Our target today is the competence protein TfoX from Bacilli, perhaps one domain of it, and the partner is a small designed helical protein.

Target, TfoX: MKISDMKNLGAINEEKLNSVGIKSAEELQSIGTEKAYLLVKDLVDDEACLHFLYALEGAIQDIPKKDLTDQQRTELRKLYQRAK
Starting binder: MSKEERLRRAIEELERLGRRLKRVLEEAPESRREDVEHEYERLERELDWFREQLAKSESGNEAVFSAKRARTVMRLLEKQIARHKRLLERLEQ

Predicted starting complex, target first:
Amino acid sequence: MKISDMKNLGAINEEKLNSVGIKSAEELQSIGTEKAYLLVKDLVDDEACLHFLYALEGAIQDIPKKDLTDQQRTELRKLYQRAK
Amino acid sequence: MSKEERLRRAIEELERLGRRLKRVLEEAPESRREDVEHEYERLERELDWFREQLAKSESGNEAVFSAKRARTVMRLLEKQIARHKRLLERLEQ
């Protein structure tokens, strides 16, 4: 399954993930949100934002990012602050 | 020079930058220690990933590591080397 066919993720996100070797929804799910975010931020897009983290987590869970729980958002905010 | 040798030499350069950054961290005043530690940890994650790419390149399997993949990896690596050089120039003043 292509990354751009997942919820929350479009062609621009797909291009960034592909550049670090994450080429499919299955690979993204296997690698996980934290690793995928850090690879893109470290190597491709230093400006990767918190909304990208929400988009990744939602995509991996197959839900719209707006449907993430407050606890999930809190954990993602902690990751975002550690990665700044 | 082969693509594997170019990649290996560039990784060695990033490793040298990592050793410089480690020294900066060890000597960092408390006020900057968290920021310098963050940058060191980032560089170490980058090295881990690039070493994985080199291992894939050394397998000799085009399906595992294509020529296009090699060019992308080299571009990313050169970008990070330049970034950390600029960072170290600021930190070592």

Every structure here, and every change in binding I report, is what a computational model predicts; nobody has observed any of it in an experiment.

We begin with two replacements on the binder's second helix, Ser31→Glu and Glu46→Ser. What follows for binding is a predicted enhancement, plain in size, so both are carried forward into the baseline. Binder residue 31 has no steady contact with the target before or after. At 46, the glutamate rests against target Leu43, while the serine only grazes target Asp42 and Leu43. Binder Arg42 also loses a hydrogen bond to the backbone of target Asp42. One possible reason for the gain is that removing a negative charge near an aspartate eases repulsion, but the two replacements come together, so neither can claim the credit.

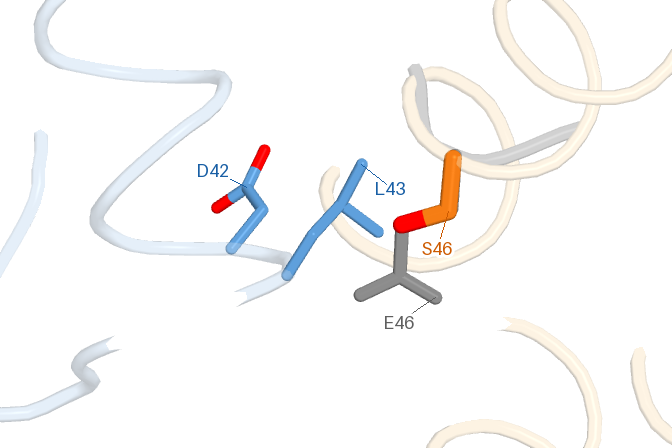
Close-up of Glu46→Ser, with the old side chain in gray, the new one in orange, and target residues Asp42 and Leu43 in blue. Only one of the repeated predictions is pictured each time, with dashes for its possible hydrogen bonds; the text counts only contacts that most of the models share.

The next step is a single replacement, Arg42→Gln, also on helix 2. Placed in the baseline, it is predicted to shift binding unfavorably, and by a large margin, so the baseline stays. The arginine forms salt bridges with target Asp42 and Asp46 and lies against Asp42. The glutamine keeps that touch on Asp42 but loses both salt bridges. Binder Trp49 gains a hydrogen bond to the backbone of target Val20, yet the prediction still falls. The likely reason is charge: glutamine is neutral and cannot pair with two acids.

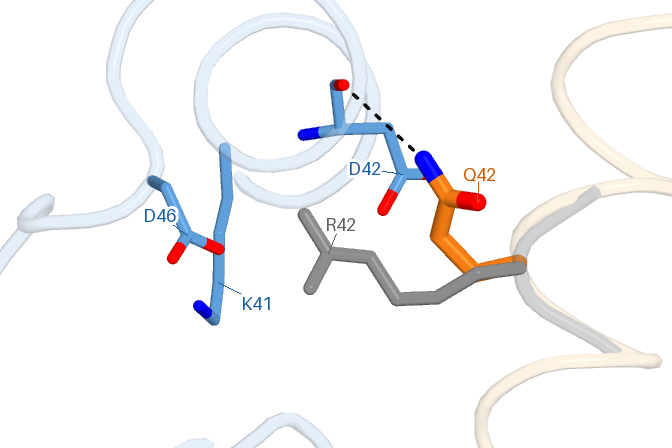
Close-up of Arg42→Gln, with target residues Lys41, Asp42 and Asp46.

Now Arg42→Lys together with Phe50→Ile, both on helix 2. The outcome, as modelled, strongly destabilizes the complex with the target, and the baseline is kept. Before the change, Arg42 holds the two target aspartates and Phe50 sits against target Leu43. Afterwards the model cannot settle on a reliable placement, so there are no new contacts to read. Lysine keeps the positive charge and isoleucine stays greasy, so broad character alone may not be enough here. Which of the two does the damage, this step can't tell us.

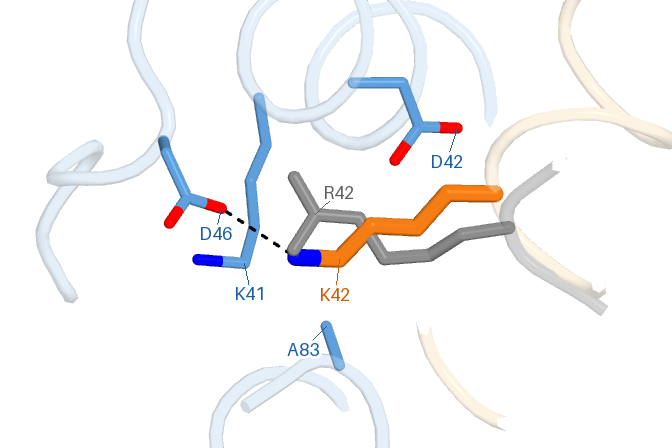
Close-up of Arg42→Lys, with target residues Lys41, Asp42, Asp46 and Ala83.

The binder is changed next by Phe50→Asn and Arg83→Ile, the second of these on helix 3. What follows for binding is a large predicted impairment, and the baseline stands. Phe50 gives up its contact with target Leu43, and Arg83 gives up a salt bridge with target Asp46; neither new side chain makes a steady contact. The binder also docks in a different pose, so these losses belong to a wholesale move. Swapping a greasy ring for a polar amide is a plausible contributor, but the pair is not separated.

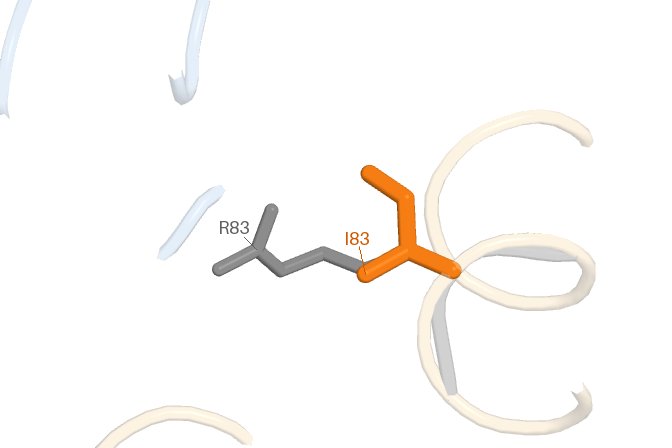
Close-up of Arg83→Ile, with the old binder laid onto the new pose; no target residue is close enough to be drawn.

Trp49→Ile on helix 2 and Lys79→Phe on helix 3, when placed in the baseline, are predicted to shift binding very unfavorably. The baseline does not move. The tryptophan covers three greasy target residues, Val20, Leu39 and Leu43, while Lys79 hydrogen-bonds to the backbone of target Val44. With both replaced, the predicted placement is unreliable. Isoleucine is smaller than tryptophan, and phenylalanine can't supply a side-chain hydrogen bond, so either change could hurt.

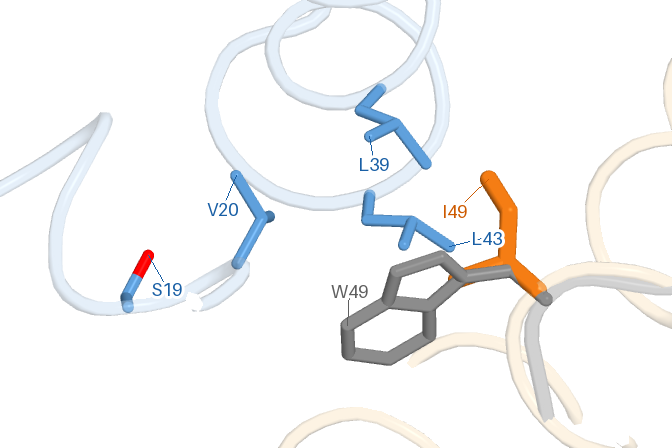
Close-up of Trp49→Ile, with the variant laid onto the earlier design's pose and target residues Ser19, Val20, Leu39 and Leu43.

We return to position 46 for one replacement, Ser46→Val. The expected outcome leaves the complex with the target essentially unchanged, and the baseline keeps its serine. The valine rests more firmly against target Asp42 and Leu43 than the serine does. That extra contact buys nothing in the prediction, perhaps because a greasy side chain gains little beside a charged aspartate.

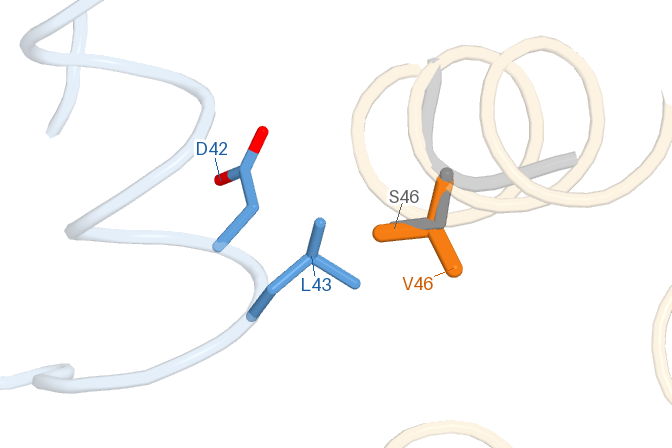
Close-up of Ser46→Val, with target residues Asp42 and Leu43.

The binder is changed by Arg42→Asn and Arg69→Tyr, the latter on helix 3. What follows for binding is severe impairment, by prediction, and neither is kept. Arg42 has its two salt bridges to lose. Arg69, in this baseline, only brushes target Asn18, Val20 and Gly21. The model finds no dependable placement for the changed binder. Asparagine, like the glutamine tried earlier, has no charge to offer the aspartates, which may explain much of this, though the tyrosine's share is unknown.

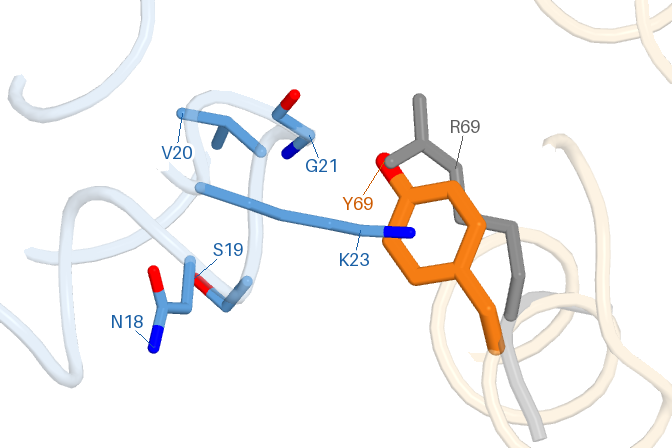
Close-up of Arg69→Tyr, with target residues Asn18, Ser19, Val20, Gly21 and Lys23.

Next come Arg45→Lys on helix 2 and Leu76→Phe on helix 3. Placed in the baseline, they are predicted to shift binding far in the unfavorable direction, and the baseline remains. Arg45 lies along target Leu38 and pairs with target Asp42; Leu76 has only light contact with target Ser19, Val20, Leu43 and Val44. Again no trustworthy placement comes back. The lysine keeps its charge, so the bulkier phenylalanine may be crowding the interface, but the contacts cannot confirm that.

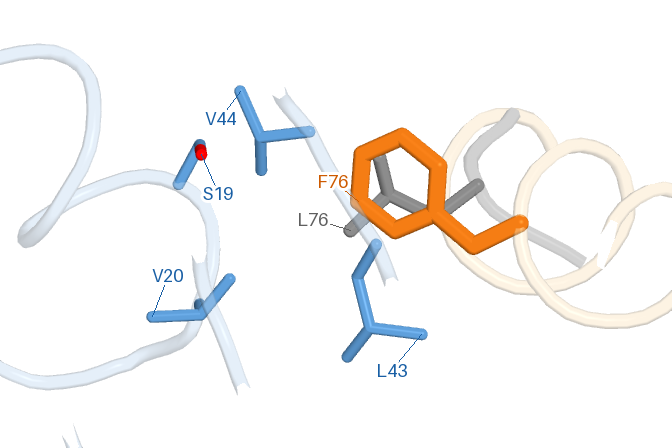
Close-up of Leu76→Phe, with target residues Ser19, Val20, Leu43 and Val44.

Arg42→Phe and Arg45→Trp now go in side by side. The modelled outcome greatly destabilizes the complex with the target, and the baseline holds. Both arginines pair with target Asp42, and Arg42 reaches Asp46 as well. The new version has no placement the model trusts. Two positive charges are traded for two aromatic rings in front of acidic residues, and that loss of charge is the likely reason.

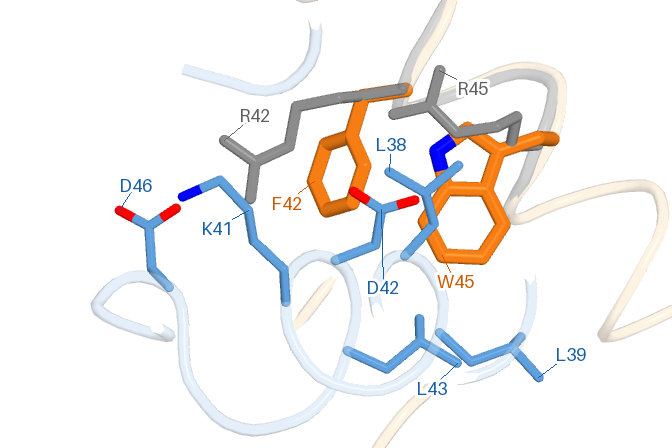
Close-up of Arg45→Trp and Arg42→Phe, with the variant laid onto the earlier design's pose and target residues Leu38, Leu39, Lys41, Asp42, Leu43 and Asp46.

The binder is changed by Glu52→Lys on helix 2 and Gln80→Lys on helix 3. What follows for binding is, in the model, a large impairment, so both are dropped. Glu52 lightly contacts target Lys35, and its lysine replacement has no steady contact. At 80, the lysine preserves the hydrogen bond to the backbone of target Asp42 but loses the contact with target Leu43. Putting a lysine near the target's own lysine probably invites repulsion, though we can't separate that from the change at 80.

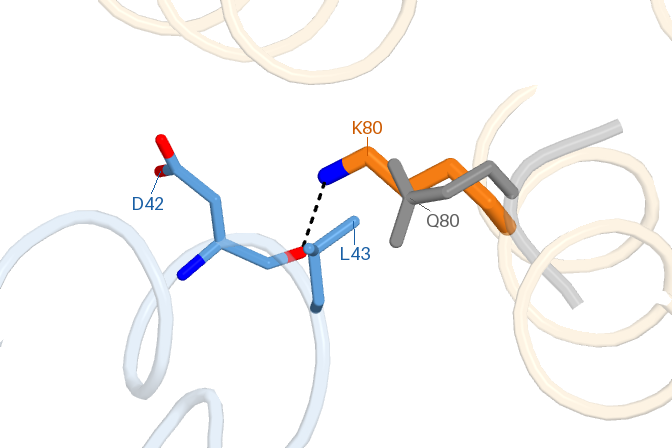
Close-up of Gln80→Lys, with target residues Asp42 and Leu43.

Here is a single replacement on helix 2, Leu43→Phe. Placed in the baseline, it is predicted to shift binding favorably, a plain gain, and it is carried forward. Binder residue 43 has no steady contact with the target either way. What changes is nearby: binder Trp49 gains a hydrogen bond to the backbone of target Val20. Perhaps the larger ring supports the binder's own packing, but the contacts do not show how.

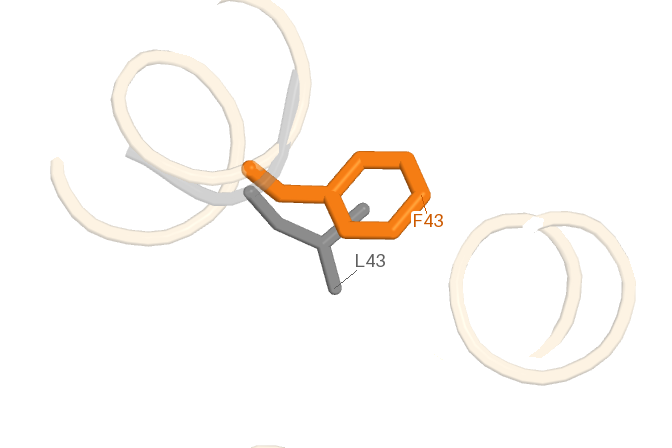
Close-up of Leu43→Phe; no target residue is close enough to be drawn.

On helix 3, we now take Arg69→Leu with Lys79→Asp. The predicted outcome strongly destabilizes the complex with the target, and the baseline stays put. In this baseline Arg69 hydrogen-bonds to the backbone of target Asn18 and Ser19, and Lys79 to that of target Val44. Leucine merely skims Gly21, and the aspartate finds no steady contact. Binder His38 also loses its hydrogen bond to the backbone of target Lys84. There are gains, a salt bridge from binder Glu52 to target Lys35 and contact between binder Leu76 and target Leu43, but they don't make up for it. Losing polar reach at both positions is the likely trouble.

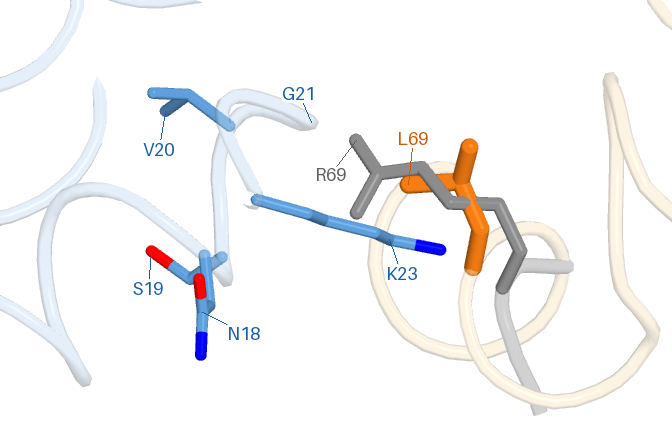
Close-up of Arg69→Leu, with target residues Asn18, Ser19, Val20, Gly21 and Lys23.

The binder is changed by Trp49→Tyr and Arg69→Gln. What follows for binding is a predicted impairment, clear but not among the largest, and the baseline is unchanged. Tyrosine retains every listed contact of the tryptophan: target Val20, Leu39 and Leu43, plus the hydrogen bond to the backbone of Val20. Glutamine loses the arginine's hydrogen bonds and is left with faint contacts around target residues 18 to 23. The shorter, uncharged side chain at 69 may therefore matter, but tyrosine's smaller ring could cost something too.

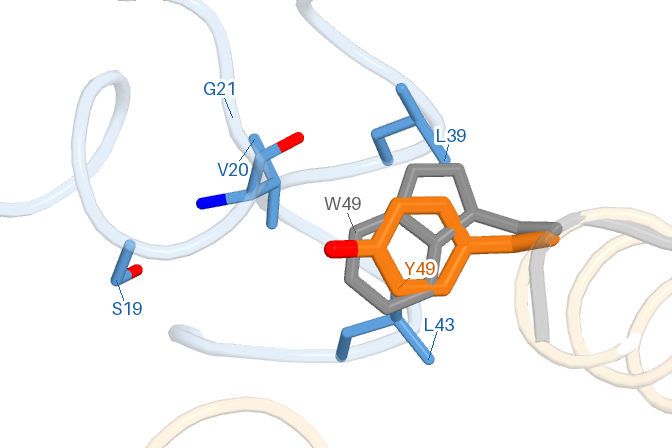
Close-up of Trp49→Tyr, with target residues Ser19, Val20, Gly21, Leu39 and Leu43.

Arg42→His and Arg83→Pro come next. Placed in the baseline, they are predicted to shift binding heavily against the complex, and the baseline is retained. Arg42 still holds target Asp42 and Asp46, while Arg83 now has no steady contact to lose. The model gives no reliable placement afterwards. Histidine is a weaker stand-in for arginine's full charge, and proline tends to disrupt a helix, so both are suspects.

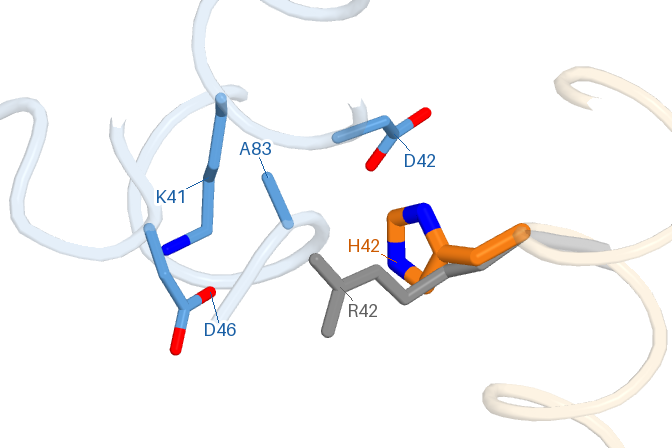
Close-up of Arg42→His, with the variant laid onto the earlier design's pose and target residues Lys41, Asp42, Asp46 and Ala83.

Now Arg42→Asp with Lys79→Leu. The outcome, again as computed, severely destabilizes the complex with the target, leaving the baseline in place. The new aspartate has no steady contact, and the leucine lightly meets target Glu34, Leu38 and Arg82, because the whole binder has taken a different pose. An acid facing two acids should be repelled, which is a reasonable explanation, although Lys79's hydrogen bond to the backbone of target Val44 goes as well.

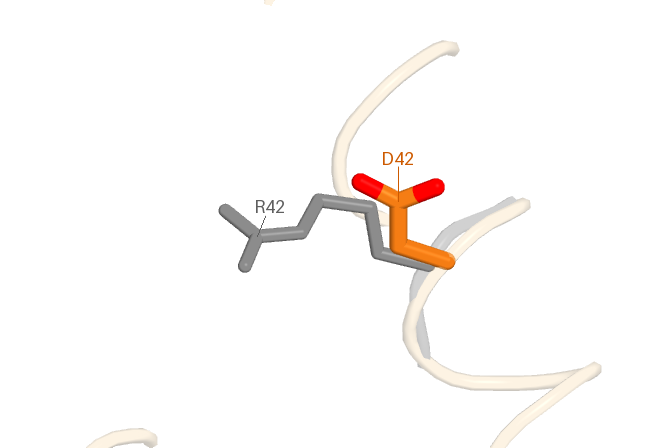
Close-up of Arg42→Asp, with the old binder laid onto the new pose; no target residue is close enough to be drawn.

Arg69→Pro is tried alone. What follows for binding is a large predicted impairment, and the baseline keeps Arg69. The hydrogen bonds to the backbone of target Asn18 and Ser19 vanish, and so does the one from binder Lys79 to the backbone of target Val44. Binder His38 picks up a hydrogen bond to the backbone of target Arg82, and binder Leu76 settles against target Leu43, without rescuing the prediction. Proline within a helix probably disturbs more than its own position.

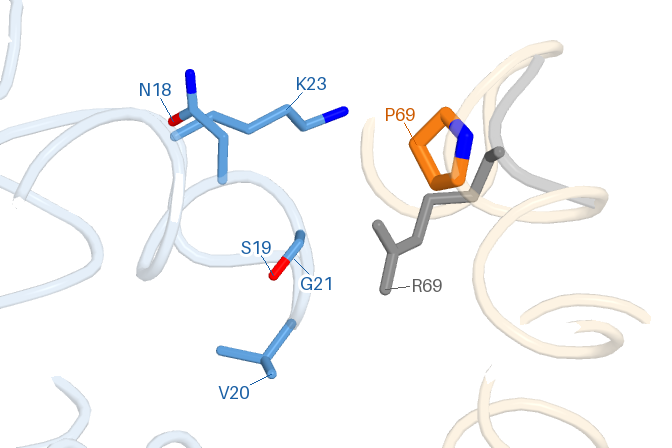
Close-up of Arg69→Pro, with target residues Asn18, Ser19, Val20, Gly21 and Lys23.

Phe50→Leu is also tried alone. Placed in the baseline, it is predicted to shift binding very unfavorably, so the phenylalanine remains. Leucine makes no steady contact with target Leu43, and the pose shifts. Binder Arg42 loses its salt bridge with target Asp46 while gaining contacts with target Leu38 and Ala83, and binder His38 loses its hold on target Ala83 and Lys84. Leucine is greasy too, so the missing aromatic ring is the likely difference.

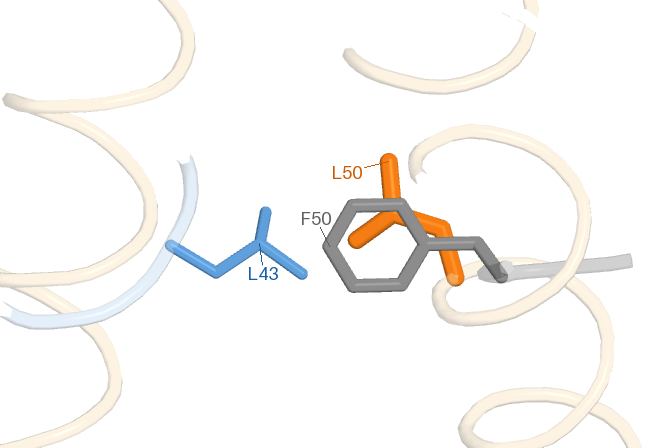
Close-up of Phe50→Leu, with target residue Leu43.

The following step pairs Glu34→Ala on helix 2 with Arg69→Asp on helix 3. The modelled outcome stabilizes the complex with the target, a plain gain, and both enter the baseline. Residue 34 has no steady contact before or after. At 69, the arginine's hydrogen bonds to the target backbone give way to a salt bridge between the new aspartate and target Lys23. Opposite charges attract, which plausibly helps, but Glu34→Ala arrives at the same time and its share is unknown.

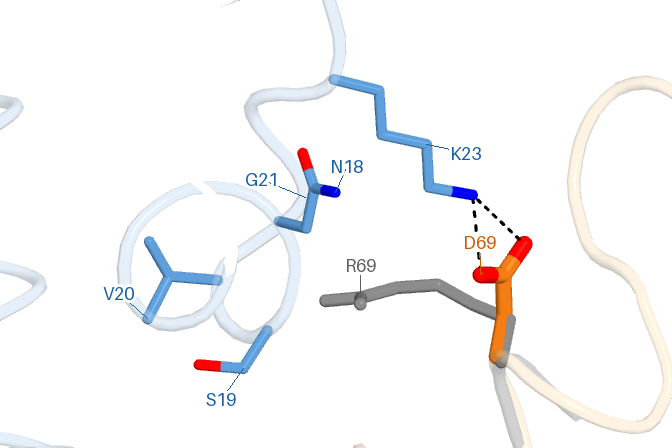
Close-up of Arg69→Asp, with target residues Asn18, Ser19, Val20, Gly21 and Lys23.

We come back to position 50 with Phe50→Tyr. What follows for binding is a large impairment, as predicted, and the baseline is untouched. Phenylalanine rests on target Leu43; with tyrosine, the model finds no placement it can rely on. The ring is still there, so the added polar hydroxyl is the probable burden beside a greasy leucine.

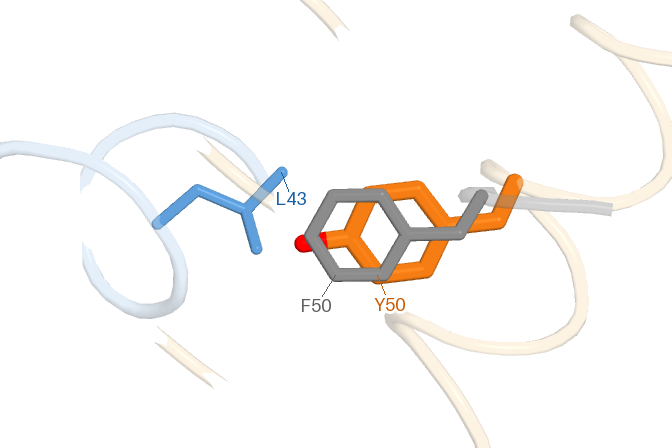
Close-up of Phe50→Tyr, with target residue Leu43.

That leaves the baseline from the Glu34→Ala and Arg69→Asp step as the best design overall, predicted to bind far better than the starting one. It carries Ser31→Glu, Glu34→Ala, Leu43→Phe, Glu46→Ser and Arg69→Asp.

Best design: MSKEERLRRAIEELERLGRRLKRVLEEAPEERRADVEHEYERFERSLDWFREQLAKSESGNEAVFSAKDARTVMRLLEKQIARHKRLLERLEQ

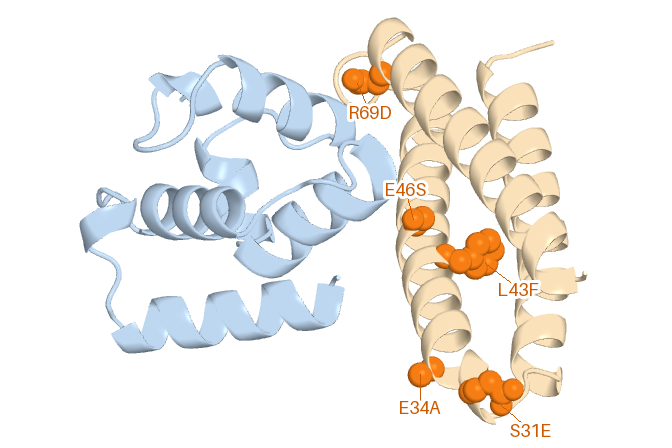
The whole final complex, with the target in pale blue, the binder in pale orange, and the side chains that differ from the start as orange spheres.

So what does this target want from a binder? The predictions favor an arginine at binder position 42, facing target Asp42 and Asp46. Six other residues are tried there and all do far worse; only glutamine is tested alone, but it makes the case for charge. Arg45 supports the same acidic patch, though its replacements always come with another change.

Beside that patch, the predictions favor aromatic side chains against the greasy surface around target Val20, Leu39 and Leu43. Position 50 is the strictest: leucine and tyrosine each fail alone, so phenylalanine looks hard to replace. Position 49 seems to want a large ring, with the caution that both of its replacements are paired with others.

On helix 3, Lys79 and Gln80 reach the target backbone near residues 42 to 44, and every change tried there comes in a losing pair, so leaving them alone is the safer choice. Position 69 is more open: arginine works through the backbone, and aspartate, facing target Lys23, appears in a better design. Proline there is best avoided.

Finally, position 46 tolerates serine or valine about equally, and Leu43→Phe helps without touching the target, a reminder that residues outside the contact surface can matter too. What the predictions warn against is losing positive charge before the target's aspartates, or putting polar groups where Phe50 meets Leu43.